Client: The target is the SMP-30/Gluconolaconase/LRE-like region domain protein from Bordetella holmesii: MDTFDPRLRRMVASHALERLCTGAQWSEGPVWMEEDDSLLWSDIPNNRMLRWSSLDGMTVWRSNVEFTNGHTRDRNGDLLHCSHGRRAIVRTPLSTAGVLADTADQIVVDRYMGRRLNSPNDVVVDAVGRIWFSDPDLLPVISTKSM

My starting design is a 64-residue minibinder: MWRLEALSPLLSSLFKDAEKTGTRRFDVELEDEDGEEEEVTVFVVNGFALIMAREGDSALYKIR

Predicted complex (target, then binder):
Amino acid sequence: MDTFDPRLRRMVASHALERLCTGAQWSEGPVWMEEDDSLLWSDIPNNRMLRWSSLDGMTVWRSNVEFTNGHTRDRNGDLLHCSHGRRAIVRTPLSTAGVLADTADQIVVDRYMGRRLNSPNDVVVDAVGRIWFSDPDLLPVISTKSM
Amino acid sequence: MWRLEALSPLLSSLFKDAEKTGTRRFDVELEDEDGEEEEVTVFVVNGFALIMAREGDSALYKIR
């Protein structure tokens, strides 16, 4: 059995890992928030999104998010989420400062080729604003025009 | 616990790829402290690694 010594690792590796936080049960969908230099991600079984920044450490960014998975930023600066609870790609409007706006979340995509989405996992937005997402129970899809 | 030594060379390779393409997801098999292999998911974004084991042990790391 090899014994791990993190001090030696930091002295030797060209890339060392510094653990910043723990406590999430199942983490997916990290997205960088340029406005305040923070990272958001989903803690899926606990139905919440977490936030980490060097100033605040780990905090709960939002609760009761309807079991989001993958996240990205759209070209207008809003968040897009893969929502298992809504079976959809959902947009969360943000202010120019990157914080939650007073506008409710919006369903952006909930169907593909006449069928309801099931459990979308990943979402990205391309250079011309098209939304691309995966849903393991459907074929990979090419999304609609940007919002 | 995972052997971070086995992870560091992997992260160096993933880090080079992430510099070219932004956020990347990798599913890798790592040996735990008892020598058993377990699949973990690693997301690399902006110098951070979010590491998730299938047994629900996840943590956020800064890549230095």

Where does it sit?

Consultant: The binder's strand 4 pairs with the target backbone around E18 to C21, while strands 2 and 3 cover target P30 and a hydrophobic patch of L20, W32, L39, W41 and W52. All structures and binding effects here are computed, not measured, and may be mistaken.

Client: The first mutant is L7I/S58G. Binder L7 grazes target L17, and S58 hydrogen-bonds to target T22, A24 and S27. Is it an upgrade?

Consultant: No, it's a predicted downgrade. I7 has no steady contact, G58 only brushes the target loop, and the binder shifts. Lost hydrogen bonds and glycine's flexibility may both contribute.

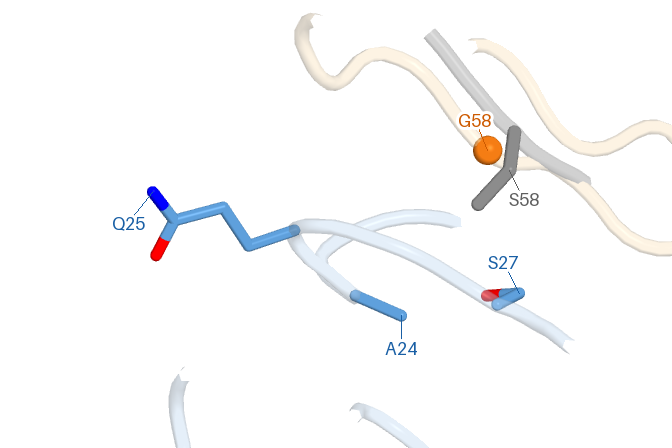
S58G near target A24, Q25 and S27, with the old side chain gray, the new orange and target residues blue. These views use one predicted model apiece and draw its polar contacts as dashes; some don't hold up in repeat predictions, and the text doesn't count them.

Client: In L50A/Y61I, L50 rests against target S27, P30 and W41, and Y61 against target L17, E18 and R19. Up, down or flat?

Consultant: Predicted binding goes far down, and no reliable placement emerges. Shrinking both side chains probably removes too much buried surface, though neither can be blamed alone.

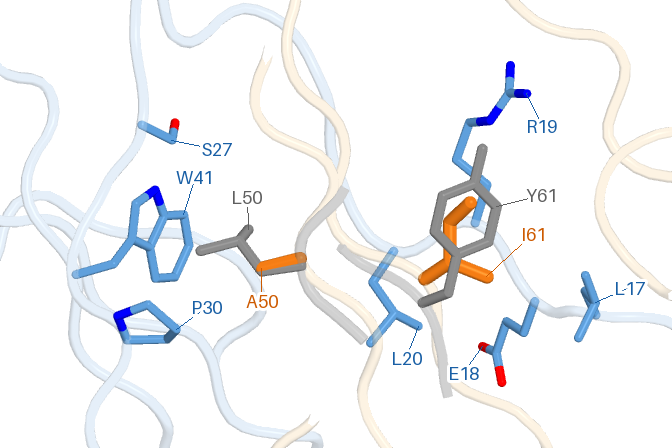
L50A and Y61I with target L17 to L20, S27, P30 and W41.

Client: V45 lies against target P30 and L39, and N46 against target W32. Does V45W/N46I leave binding unchanged?

Consultant: No, predicted binding falls sharply, again without a trustworthy pose. Tryptophan may be too bulky here, or isoleucine may strain a binder turn that suits asparagine.

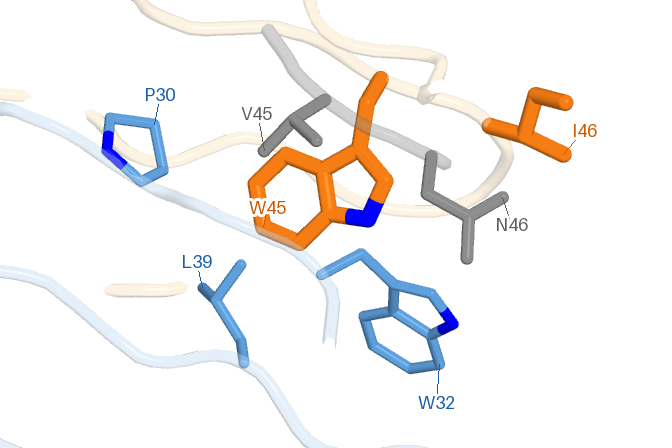
V45W and N46I with target P30, W32 and L39.

Client: D34 makes no steady contact, and D57 skims target Q25. Does D34N/D57E make the binder stick better?

Consultant: No, predicted binding stays roughly where it was. N34 remains uninvolved, while the longer E57 hydrogen-bonds to target T22 and touches G23. Contacts at this edge seem to add little.

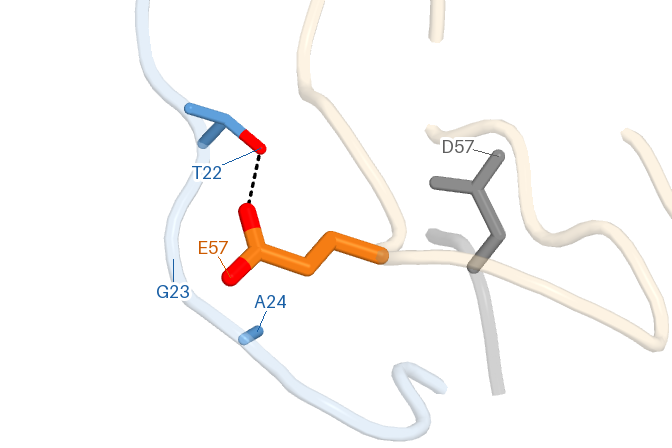
D57E beside target T22, G23 and A24.

Client: G56 grazes target A24 and Q25. L60 pairs with the backbone of target L20 and C21 and nestles among those residues, L39, W41 and W52. Is G56Y/L60I an upgrade?

Consultant: No, it's modelled as a downgrade. Y56 reaches target F4 and D5. I60 keeps the backbone pairing but loses side-chain contact with target L20 and W52, so its earlier branching may fit the pocket poorly.

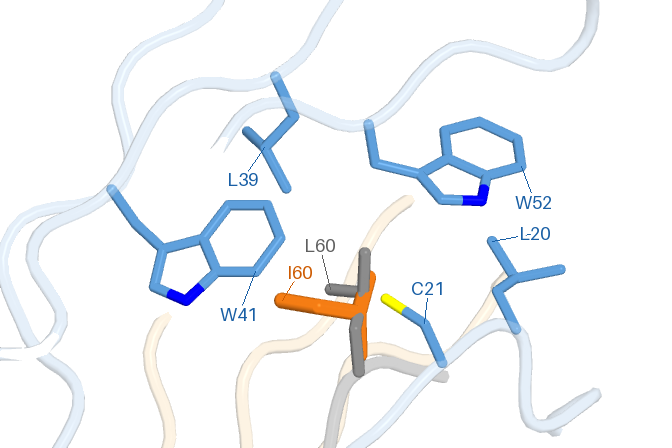
L60I among target L20, C21, L39, W41 and W52.

Client: E5 has no steady partner, F48 sits against target L20, W32 and W52, and A53 brushes target W26. Up, down or flat for E5H/F48Y/A53S?

Consultant: Flat, as predicted. All three keep essentially the same contacts. Tyrosine retains the aromatic ring, and its hydroxyl appears tolerated.

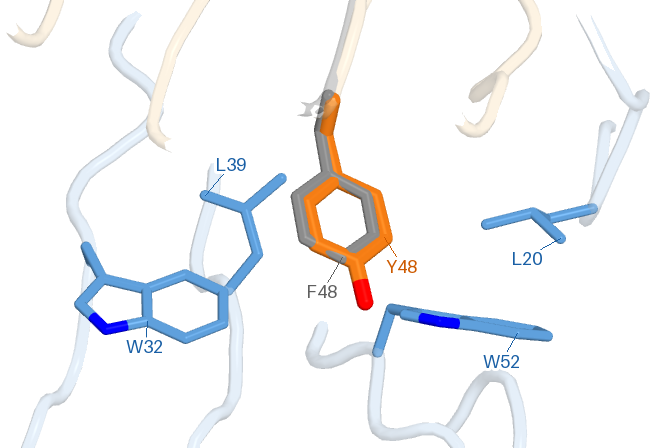
F48Y with target L20, W32, L39 and W52.

Client: E5Y/I63Y changes that idle E5, plus I63, which touches target H15 and L17. Is binding unchanged?

Consultant: No, it's expected to go down. Y5 finds no partner, and Y63 keeps target L17 but loses H15 as the pose shifts. The ring may fit less snugly than isoleucine.

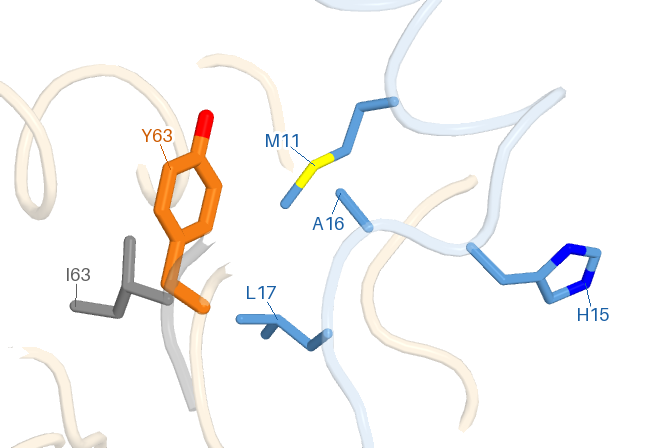
I63Y near target M11, H15, A16 and L17.

Client: M52 contacts target W26, and Y61 covers target L17 to R19. Does M52N/Y61W stick better?

Consultant: Yes, predicted binding improves, making this the parent sequence. N52 keeps target W26 and adds a hydrogen bond to the S27 backbone, while W61 lays a broader ring over the same stretch. Either could help. The shifted pose also brings binder T41 onto target W26, but breaks binder R25's salt bridge with target E28.

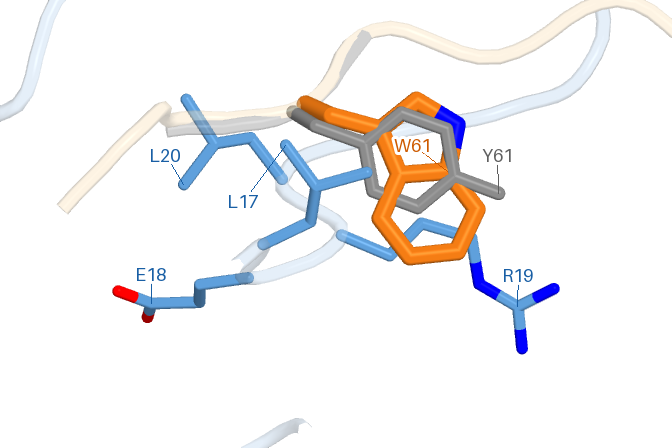
Y61W over target L17, E18, R19 and L20.

Client: F43 leans on target E28 and P30, and G56 skims target A24 and Q25. Is F43S/G56A an upgrade over the new parent sequence?

Consultant: No, the prediction is a downgrade, even though R25's salt bridge returns. A56 only grazes target Q25, and S43 keeps P30 but loses E28, perhaps because serine is too short.

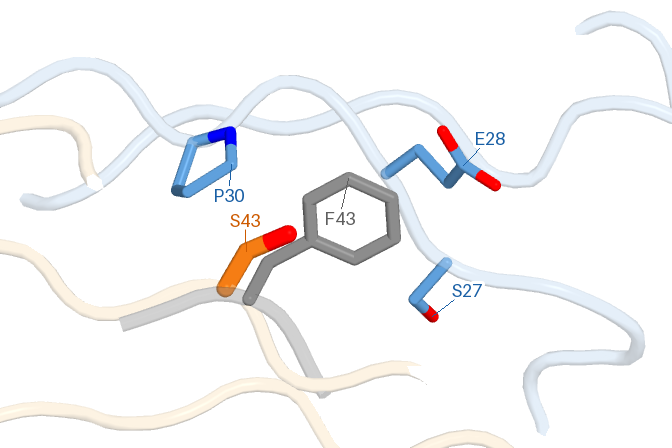
F43S beside target S27, E28 and P30.

Client: S8 grazes target L17. S58 touches target A24 and hydrogen-bonds to T22 and S27. K62 pairs with target E18's backbone and touches L20. Up, down or flat for S8K/S58A/K62R?

Consultant: Up in the prediction, so this becomes the parent sequence. K8 hydrogen-bonds to target H15's backbone, A58 pairs with target A24's backbone and tucks against W26, and R62 adds a salt bridge to target E18. The credit can't be divided, but position 58 apparently manages without a hydroxyl.

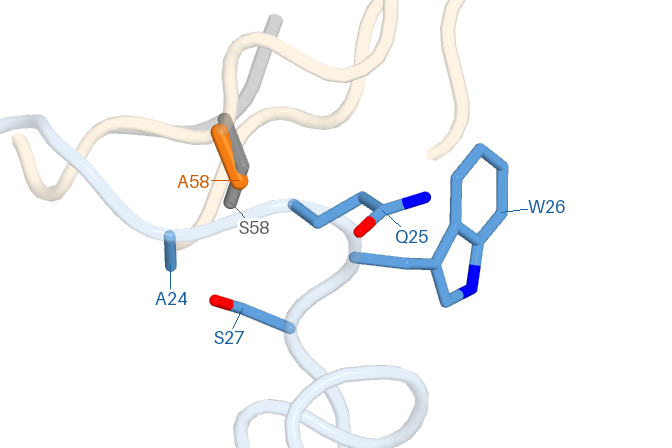
S58A with target A24, Q25, W26 and S27.

Client: W61 covers target L17 to R19, and R64 now only brushes target S14, A16 and E18. Does W61R/R64S leave binding unchanged?

Consultant: No, computed binding goes down, although S64 gains hydrogen bonds to target S14, H15, A16 and E18. R61 covers the same stretch but puts positive charge beside target R19, and that repulsion is a likely cost.

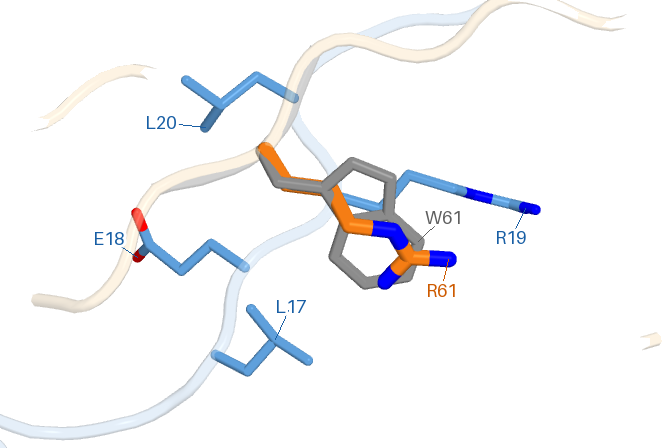
W61R against target L17, E18, R19 and L20.

Client: M1 grazes target R19, W61 lies along target L17 to R19, and R62 salt-bridges target E18. Does M1E/W61F/R62Q stick better?

Consultant: No, predicted binding is far worse. E1 has no steady contact, F61 keeps its neighbors with a smaller ring, and Q62 keeps the backbone pairing but loses the salt bridge. Binder L7 and K8 also lose contacts with target L17 and H15. These losses plausibly add up.

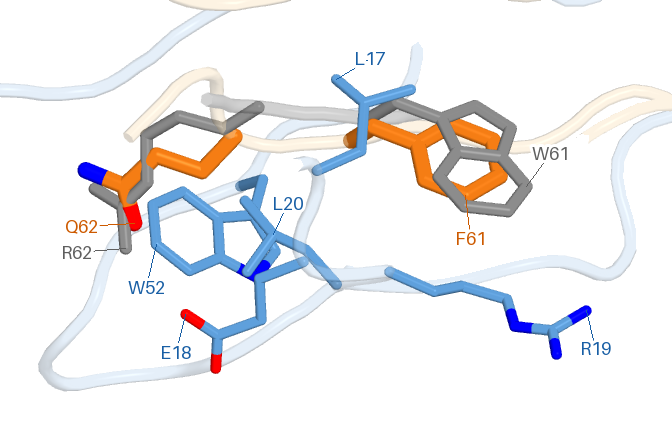
W61F and R62Q with target L17 to L20 and W52.

Client: V45 now touches only target P30, and R64 skims target S14, A16 and E18. Is V45L/R64N an upgrade?

Consultant: Yes, it's a predicted upgrade and the new parent sequence. L45 extends to target V31 and W32, while N64 hydrogen-bonds to target A16's backbone and to E18. Slightly longer hydrophobic reach and a compact polar end may both help.

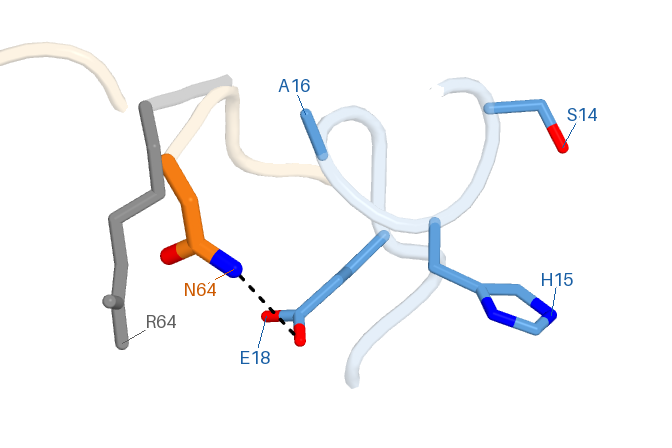
R64N near target S14, H15, A16 and E18.

Client: L60 fills the pocket of target L20, C21, L39, W41 and W52, and I63 now just grazes target A16 and L17. Up, down or flat for L60Y/I63H?

Consultant: Far down, by prediction. H63 hydrogen-bonds to target H15's backbone. Y60 keeps its backbone pairing but turns toward target T22, A24 and S27, giving up packing against L20, L39 and W52. As with isoleucine, a poorly filled pocket is the likely problem.

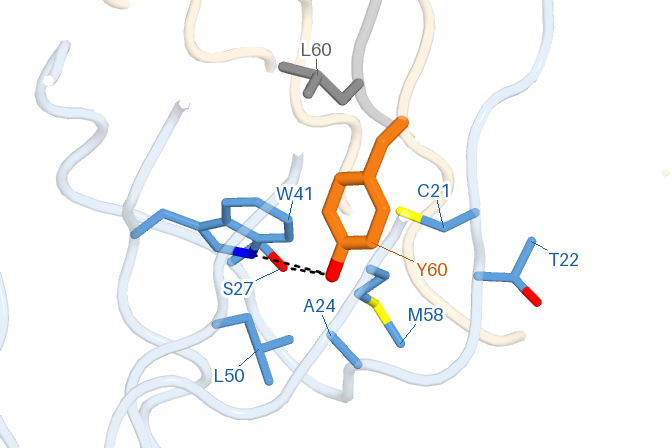
L60Y with target C21, T22, A24, S27 and W41.

Client: F43 rests on target E28 and P30, R54 has no steady contact, and D57 skirts target T22 to Q25. Does F43N/R54D/D57P leave binding unchanged?

Consultant: Yes, predicted binding is about the same. D54 grazes target W26, P57 touches target G23, and R25's salt bridge returns. Unlike serine, N43 keeps both partners and hydrogen-bonds to target E28, suggesting that reach matters more here than a ring.

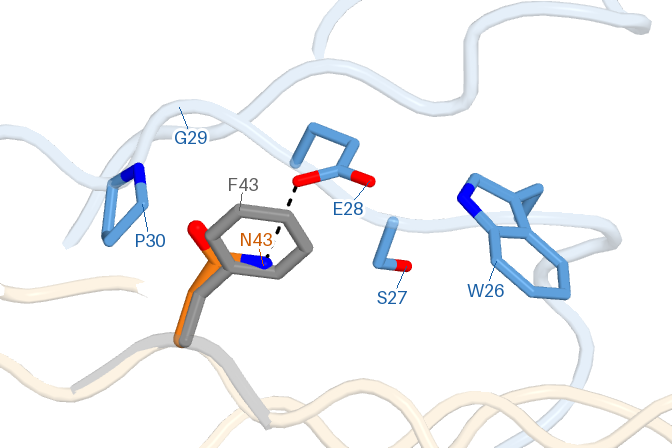
F43N with target W26 to P30.

Client: Neither binder T23 nor E37 touches the target steadily. Does T23A/E37M stick better?

Consultant: No, expected binding stays about level, presumably because the new side chains also stay out of the interface.

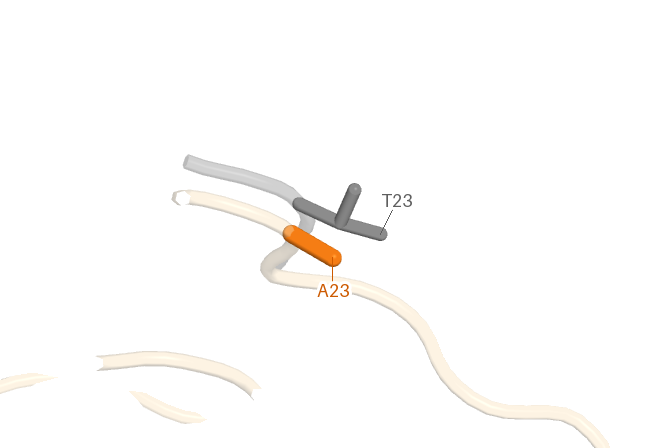
T23A, with no target residue close enough to draw.

Client: Which design comes out best overall?

Consultant: The one carrying S8K/V45L/M52N/S58A/Y61W/R62/N64 changes, that is, the M52N/Y61W, S8K/S58A/K62R and V45L/R64N mutants combined. Its predicted binding is far better than the starting design's, with a confidently modelled interface: MWRLEALKPLLSSLFKDAEKTGTRRFDVELEDEDGEEEEVTVFVLNGFALINAREGDAALWRIN

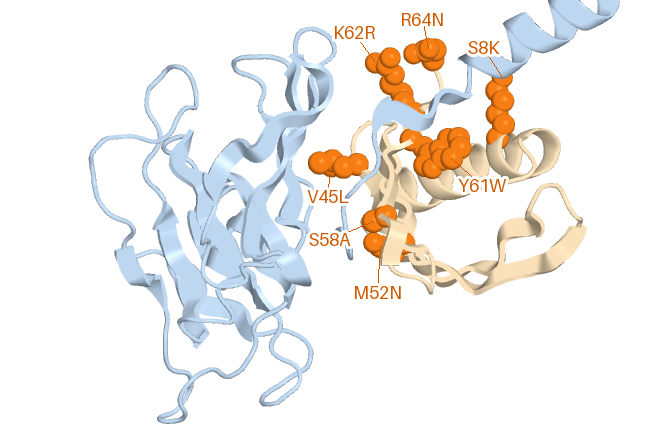
The final complex, target pale blue and binder pale orange, with side chains that differ from the start as orange spheres.

Client: What does this target want from a binder?

Consultant: The predictions favor strand 4 paired with the target backbone, with leucine at binder position 60 in the hydrophobic pocket, a large aromatic at 61 over target L17 to R19, and a positive side chain at 62 beside target E18. Alongside, they favor leucines at 45 and 50 near target P30, phenylalanine or tyrosine at 48, and enough length at 43 to reach target E28. Alanine at 58 and hydrogen-bonding asparagines at 52 and 64 suit the edges.

They disfavor replacing L60, shrinking L50, tryptophan at 45, glycine at 58, positive charge at 61 and rings at 63. Every mutant combines substitutions, so each single-position preference remains an inference.